# An antibody against THEM4, substitution by substitution

The starting design is an antibody Fv that sits across several loops and helices of the acyl-coenzyme A thioesterase THEM4. None of these antibodies has been made or assayed, and all structures and binding effects are computed.

Target sequence: METADRDKYGFCFACGKKNPIGLKLDFRFEDEKARAEFTPGPYHESWNGVFHGGLLAVCLDEAFGYVLYFQGLKGMTARMEMRIRKTVRTGQKILLTGEVRKRTRKIVETYARAEFEDGTLAAEATAAMYLADRDSPKSSD

Starting design: VH: QVQLVQSGAEVKKPGASVKVSCKASGYTITDYNMSWVRQAPGQGLEWMGVIFKRGLTRYAQKLQGRVTMTTDTSTSTAYMELRSLRSDDTAVYYCARQQYDAAAVWGQGTTVTVSS VL: DIQMTQSPSSLSASVGDRVTITCRASEDVYDLLSWYQQKPGKAPKLLIYASDDLFTGVPSRFSGSGSGTDFTLTISSLQPEDFATYYCQQSQKRSTFGQGTKLEIK

Structure prediction before any mutation:
Amino acid sequence: METADRDKYGFCFACGKKNPIGLKLDFRFEDEKARAEFTPGPYHESWNGVFHGGLLAVCLDEAFGYVLYFQGLKGMTARMEMRIRKTVRTGQKILLTGEVRKRTRKIVETYARAEFEDGTLAAEATAAMYLADRDSPKSSD
Amino acid sequence: QVQLVQSGAEVKKPGASVKVSCKASGYTITDYNMSWVRQAPGQGLEWMGVIFKRGLTRYAQKLQGRVTMTTDTSTSTAYMELRSLRSDDTAVYYCARQQYDAAAVWGQGTTVTVSS
Amino acid sequence: DIQMTQSPSSLSASVGDRVTITCRASEDVYDLLSWYQQKPGKAPKLLIYASDDLFTGVPSRFSGSGSGTDFTLTISSLQPEDFATYYCQQSQKRSTFGQGTKLEIK
């Protein structure tokens, strides 16, 4: 199992260890999927006690990125569609999963979900991820 | 310029292990994924697995549990270790650098013979 | 695992012939399909990647086509150095090779 090098992206809002207002998501790769756990706190609410849907989208978008990242790919979200199935409340732990559904040379279709501990689906999303130049070592990742 | 140079031929007995090295030059080994492919005498190519540039591995289903792929960045060398050898593991073993999800640069091959 | 089946398993052809080799996947591999040439005693050599993109330095008489499950390698005018074994490979998941097609001189 591999964990991401979060020190390179220390100020990333979603995963950066050094971002004082960030979510600090810690993705790992298991069973061909990117996985992380997150419990929304008071700084993440929208309505009283409700996890902000935009921040939930950040969680799912990060899962898209990590499922590619662990496999040596760098992708940018070109299109994302999300559906919230159940309200996530502050204090409710969610389990994040990202996986690849389809791969072509330039586009990867990804799927991500957030589930409660009992397995109930809270939200899910799909994305078309545009791959950066994979044969150029231009980035510091 | 880009080159993959593998370790020399090996003769092993059943039940032993073999560790084949693949020295990369002309590029930074952690910038590209590395795959391993073997070819038994008179047979076709068989994909064994890949080590992604970030260290994650994915192995062929039939080899799961018997193979380990690693990279040593300080020596620019990739390794493939195959354990619990059987006679049908006799093959030429190749390392290959991935490009465009394909094996673009190949090592010269390492012959591993498993015989009692 | 995705099974890759090449046709034919072997063929004989003459210099100047147009040669077509096919590769069929047991499930959709989209365009993540590559073709290799191998001569006896040597490592394989990449010809085509992403179904139809010619790898650097490969002669333009080689071309690839197809997507999904059915793929074709074409050699438009066979040259003496083209007698070899050809393999396809899918890279969707755990990668697999086809069984190979041996191209012999008639």
């Amino acid at each position: 199992m591999e964990t991401a090098d979060r020190d390179k992206y220390g100020f990333c809002f979603a995963c950066g260890k050094k971002n004082p207002i960030g979510l600090k998501l810690d993705f790992r790769f298991e069973d061909e999927k990117a996985r992380a756990e997150f419990t929304p706190g008071p700084y993440h609410e929208s309505w009283n006690g409700v996890f902000h849907g935009g921040l939930l989208a950040v969680c799912l978008d990060e899962a898209f990125g990590y499922v590619l990242y662990f496999q040596g790919l760098k992708g940018m979200t070109a299109r994302m569609e999300m559906r919230i199935r159940k309200t996530v409340r502050t204090g409710q732990k969610i389990l994040l999963t990202g996986e690849v559904r389809k791969r072509t040379r330039k586009i990867v279709e990804t799927y991500a979900r957030a589930e409660f501990e009992d397995g109930t689906l809270a939200a899910e999303a799909t994305a078309a991820m545009y791959l950066a130049d994979r044969d150029s070592p231009k980035s510091s990742d | 310029q880009v080159q993959l140079v593998q370790s020399g031929a090996e003769v092993k007995k059943p039940g032993a292990s073999v560790k084949v090295s693949c020295k990369a030059s002309g590029y930074t080994i952690t910038d590209y994924n590395m795959s391993w492919v073997r070819q038994a005498p008179g047979q076709g190519l068989e994909w064994m697995g890949v080590i992604f540039k970030r260290g994650l591995t994915r192995y062929a289903q039939k080899l799961q549990g018997r193979v380990t792929m690693t990279t040593d960045t300080s020596t620019s060398t990739a390794y493939m270790e195959l354990r619990s050898l059987r006679s049908d593991d006799t093959a030429v073993y190749y390392c290959a650098r991935q490009q465009y999800d394909a094996a673009a640069v190949w090592g010269q091959g390492t012959t591993v013979t498993v015989s009692s | 695992d995705i099974q890759m089946t090449q046709s034919p398993s072997s063929l004989s052809a003459s210099v100047g012939d147009r040669v077509t080799i096919t590769c069929r996947a047991s499930e959709d591999v989209y365009d993540l399909l590559s073709w290799y040439q191998q001569k006896p005693g040597k490592a394989p050599k990449l010809l085509i990647y992403a179904s139809d993109d010619l790898f650097t330095g490969v002669p333009s008489r080689f071309s690839g086509s197809g997507s999904g499950t059915d793929f074709t390698l074409t050699i438009s005018s066979l040259q003496p150095e083209d007698f070899a074994t050809y393999y396809c490979q899918q890279s969707q998941k755990r990668s697999t090779f086809g069984q190979g097609t041996k191209l012999e001189i008639k």

Numbering runs sequentially along each chain. Heavy-chain CDR-H2 covers target F29, E32 and Y69 through G72, while CDR-H3 reaches target R103, R134 and D135. The light chain lies along target K102 through R105, with light-chain D52 and D53 forming salt bridges to R105. Each candidate is built on the baseline, the best design so far, and compared with it.

## The heavy-chain loops

What does heavy-chain Y100R do in CDR-H3? It gives a far better predicted binder and becomes the baseline. The tyrosine lies against target D135, hydrogen bonding through backbone. Arginine keeps a backbone bond there, rests on target L131 and hydrogen bonds to the backbone of target R105 and A132. Its long reach and multiple donors probably let it tie these two segments together. Heavy-chain R97 also gains a salt bridge to target D141.

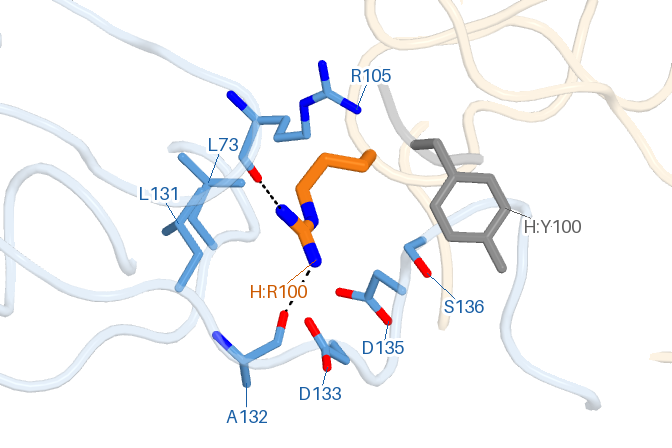
Heavy-chain Y100R near target R105, L131, A132 and D135, with the old binder overlaid on the new pose, the old side chain gray, the new one orange and target residues blue. In every panel, a dashed line is a polar contact in that particular model; some don't hold up in repeat predictions, and the text doesn't count them.

How do heavy-chain Y32F and L56A fare with light-chain F55Y? The calculation favors them, and all three carry forward. Heavy-chain F32 lacks the hydroxyl that bonded to target D141, and heavy-chain A56 keeps target F29 but gives up F70. Light-chain Y55 meets target P137, as phenylalanine does. These mostly lighter contacts do not explain the gain.

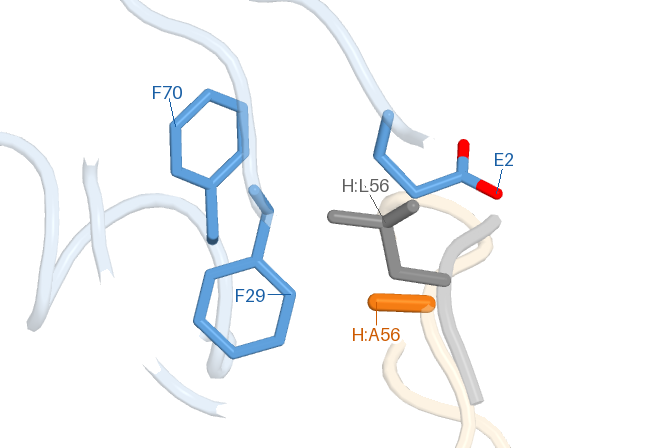
Heavy-chain L56A beside target E2, F29 and F70.

What about heavy-chain F52L, in CDR-H2? This is a much poorer predicted binder. Leucine still touches target Q71, but heavy-chain K53 loses a salt bridge to target D135. A flat ring may support this loop's placement better than a branched side chain.

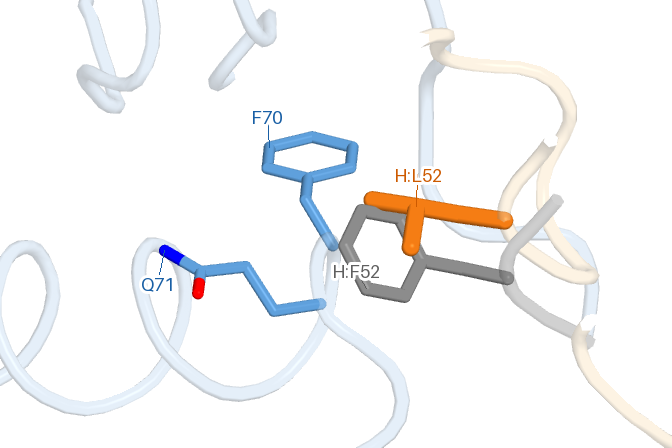
Heavy-chain F52L next to target F70 and Q71.

What follows from heavy-chain R54G with light-chain L32F and D52S? The calculation strongly disfavors them and finds no reliable placement for the antibody. In the baseline, heavy-chain R54 hydrogen bonds to target Y69, light-chain L32 lies along target R103 through R105, and light-chain D52 pairs with R105. Removing polar side chains on both chains may be costly, though the larger phenylalanine could also contribute.

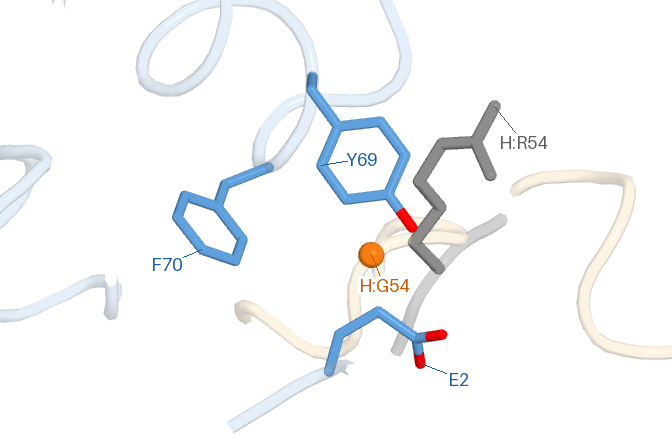
Heavy-chain R54G with target E2, Y69 and F70.

And heavy-chain I29L, F52W, Q98D and A103M together? They make a better predicted binder, which is the new baseline. Tryptophan keeps target Q71 and extends to target F29, plausibly through its broader ring. The other three positions have no lasting target contact before or after, but could shape the loops, so the credit is uncertain. Heavy-chain Q99 gains hydrogen bonds to the backbone of target D135 and S136, while heavy-chain N33 and R58 lose theirs to target Q71, and heavy-chain K53 loses its salt bridge.

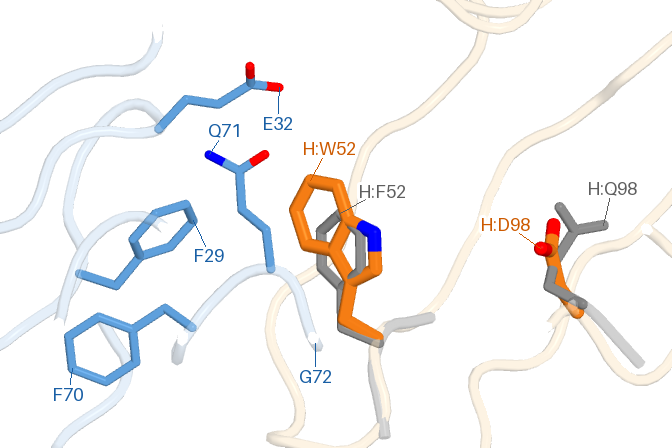
Heavy-chain F52W and Q98D, with target F29, F70 and Q71.

## Where CDR-H2 and CDR-H3 meet the target

What happens with heavy-chain W52F, G55S and A102P plus light-chain L32M? Predicted binding is far poorer. Heavy-chain F52 trades target F29 for F70, heavy-chain S55 loses glycine's faint contact with target E2, and heavy-chain P102 settles against target P137. Light-chain M32 keeps leucine's partners. Heavy-chain Q99 lets go of target D135, perhaps because proline constrains CDR-H3, though no substitution is isolated.

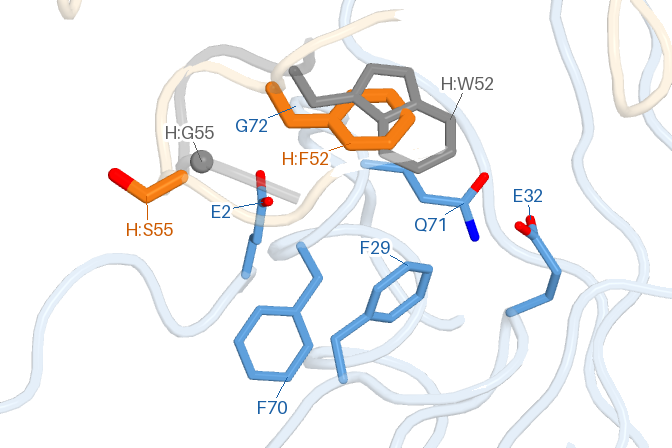
Heavy-chain W52F and G55S near target E2, F29, F70 and Q71.

How does heavy-chain R100N do alongside light-chain Y30F, Y49R and L54I? This candidate is disfavored. Asparagine only grazes target D133 through D135, apparently too short to reproduce arginine's bonds. Light-chain F30 retains target K102 and T104, but light-chain R49 gives up tyrosine's contacts with target P137 and K138. Light-chain I54 loses a backbone bond to K138, and light-chain D53 parts from target R105.

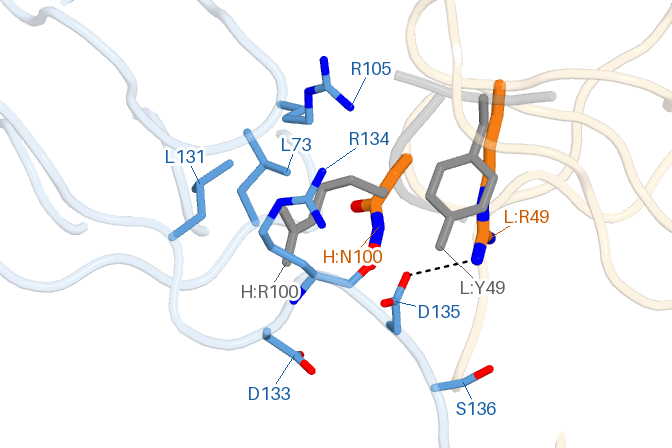
Heavy-chain R100N and light-chain Y49R, with target R105, L131 and D133 through D135.

Where do heavy-chain A56R, R58Q and R100I lead? To a much poorer predicted binder, whose pose is too uncertain to interpret. Arginine adds bulk where alanine meets target E2 and F29. Glutamine lacks the charge that pairs with target E32, and isoleucine's side chain cannot donate hydrogen bonds to the target backbone. Any of these could matter.

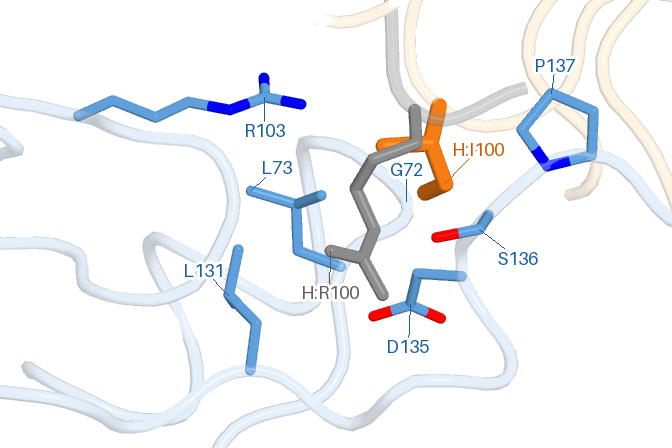
Heavy-chain R100I with target L73, L131 and D135.

What of the conservative set of heavy-chain F32Y and W52Y with light-chain D53E? The calculation disfavors it. Heavy-chain position 32 still just brushes target S140, and light-chain E53 preserves the salt bridge to target R105. Heavy-chain Y52 keeps target Q71 but swaps F29 for F70. That lost reach may contribute, and a new salt bridge from light-chain R94 to target E32 does not make up the difference.

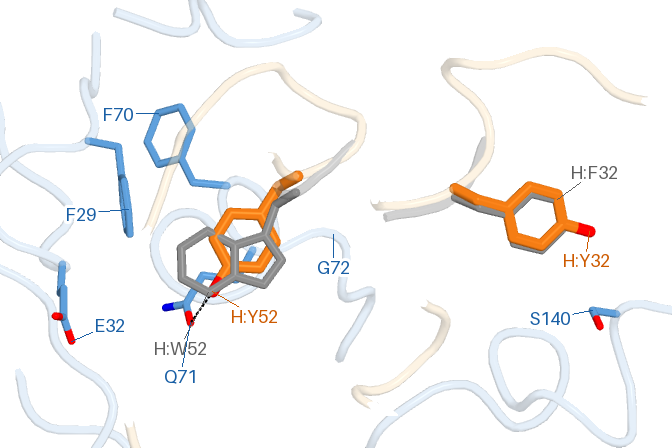
Heavy-chain W52Y and F32Y, with target F29, F70, Q71 and S140.

Does heavy-chain A56P change anything? Predicted binding is about level, so the baseline keeps alanine. Proline holds on to target F29 and exchanges target E2 for F70, suggesting that either compact side chain fits here.

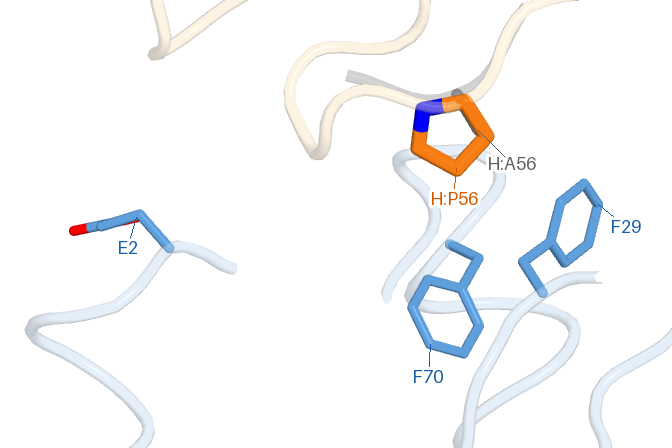
Heavy-chain A56P beside target E2, F29 and F70.

## The basic stretch and the acidic edge

What comes of heavy-chain W52Q with light-chain Y30W, L54Q and Q92E? They are heavily disfavored, leaving no trustworthy pose. Heavy-chain Q52 removes the ring that meets target F29 and Q71. Light-chain W30 enlarges the one against target K102 and T104, and light-chain L54, bonded through backbone to target K138, turns polar. Light-chain E92 lacks the amide that may supply glutamine's bond to the backbone of target R103. Their effects cannot be separated.

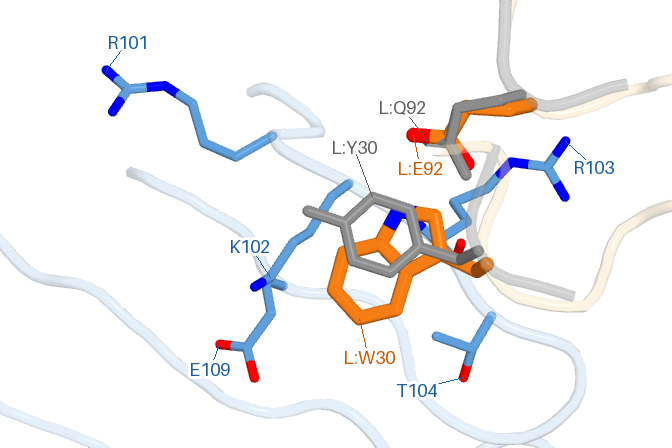
Light-chain Y30W and Q92E overlaid on the earlier design's pose, near target K102, R103 and T104.

How about heavy-chain G55I with light-chain L32Q and D53F? The result is a far poorer predicted binder. Heavy-chain I55 touches target M1 instead of E2, and light-chain Q32 keeps leucine's contacts with target R103 and T104. Light-chain F53 rests on target R105 but cannot replace the salt bridge. Heavy-chain R100 also loses its bond to target A132, so the cost may extend across both chains.

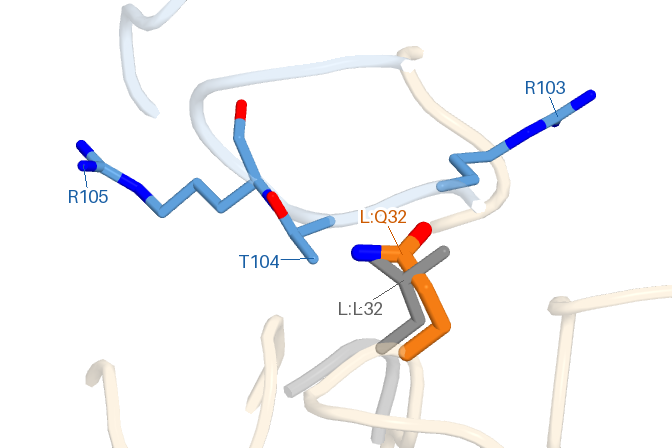
Light-chain L32Q against target R103, T104 and R105.

What do heavy-chain W52E, R100S and D101E do with light-chain A50W? The calculation strongly disfavors them and cannot settle on a pose. Heavy-chain positions 52 and 100 lose their ring and long reach, and the acid paired with target R103 grows longer. Tryptophan may also crowd target R105, which the light-chain alanine touches and bonds to through backbone.

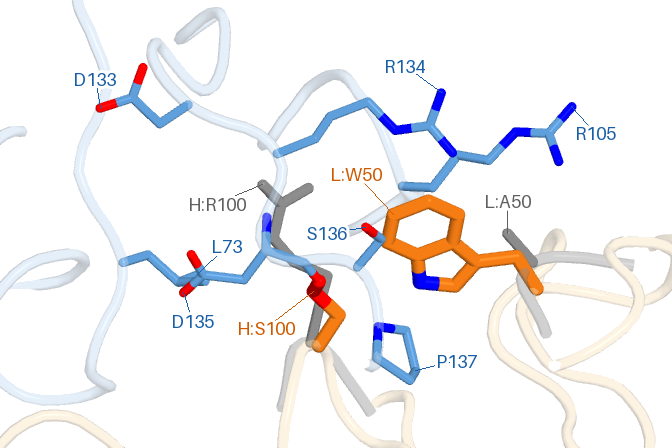
Heavy-chain R100S and light-chain A50W, with target R105 and D133 through P137.

What is the effect of heavy-chain R58F alone? It is a poorer predicted binder. Phenylalanine still touches target E32 but forfeits the salt bridge. Light-chain R94 pairs with E32 instead, yet the result suggests that the charge is useful at heavy-chain position 58 itself.

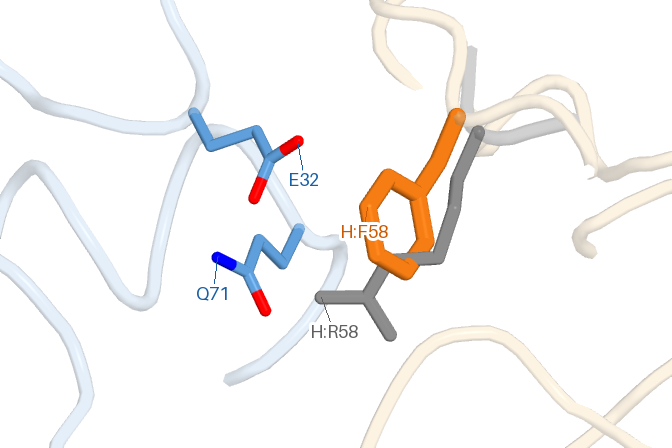
Heavy-chain R58F beside target E32 and Q71.

## The whole interface

The best design carries heavy-chain I29L, Y32F, F52W, L56A, Q98D, Y100R and A103M, plus light-chain F55Y. It is a far better predicted binder than the starting design, with a confidently modelled interface.

Final design: VH: QVQLVQSGAEVKKPGASVKVSCKASGYTLTDFNMSWVRQAPGQGLEWMGVIWKRGATRYAQKLQGRVTMTTDTSTSTAYMELRSLRSDDTAVYYCARDQRDAMAVWGQGTTVTVSS VL: DIQMTQSPSSLSASVGDRVTITCRASEDVYDLLSWYQQKPGKAPKLLIYASDDLYTGVPSRFSGSGSGTDFTLTISSLQPEDFATYYCQQSQKRSTFGQGTKLEIK

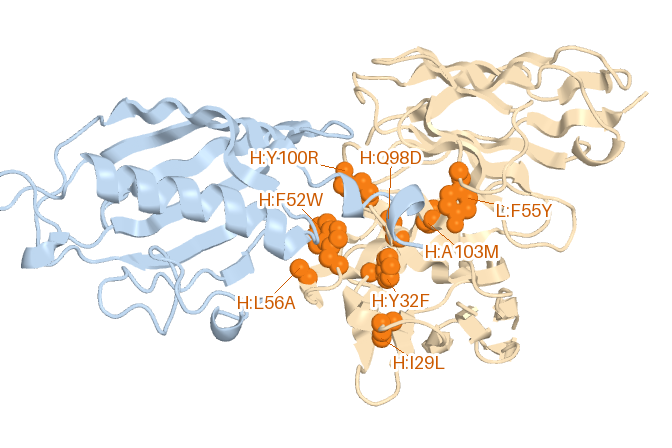
The final complex, with the target pale blue, the binder pale orange and side chains that differ from the start as orange spheres.

Against this target, the predictions favor arginine at heavy-chain 100, bonding to the backbone of target R105 and A132. They favor an aromatic ring at heavy-chain 52, with tryptophan spanning target F29 and Q71 in the best design, and a positive charge at heavy-chain 58 facing target E32. Single substitutions support the arginines and the ring, while tryptophan's advantage rests on grouped changes. Heavy-chain 56 accepts alanine or proline.

The favored design also meets the target's basic stretch with acids: heavy-chain D101 for target R103, and light-chain D31, D52 and D53 for target R105. Heavy-chain Q99 and light-chain Y49 and Y55 hold the segment around target P137.

The predictions argue against a nonaromatic residue at heavy-chain 52 or a neutral one at 58. With less certainty, since these changes come in groups, they also argue against shortening heavy-chain R100, replacing heavy-chain G55 or light-chain L32, and stripping away the acids around target R105.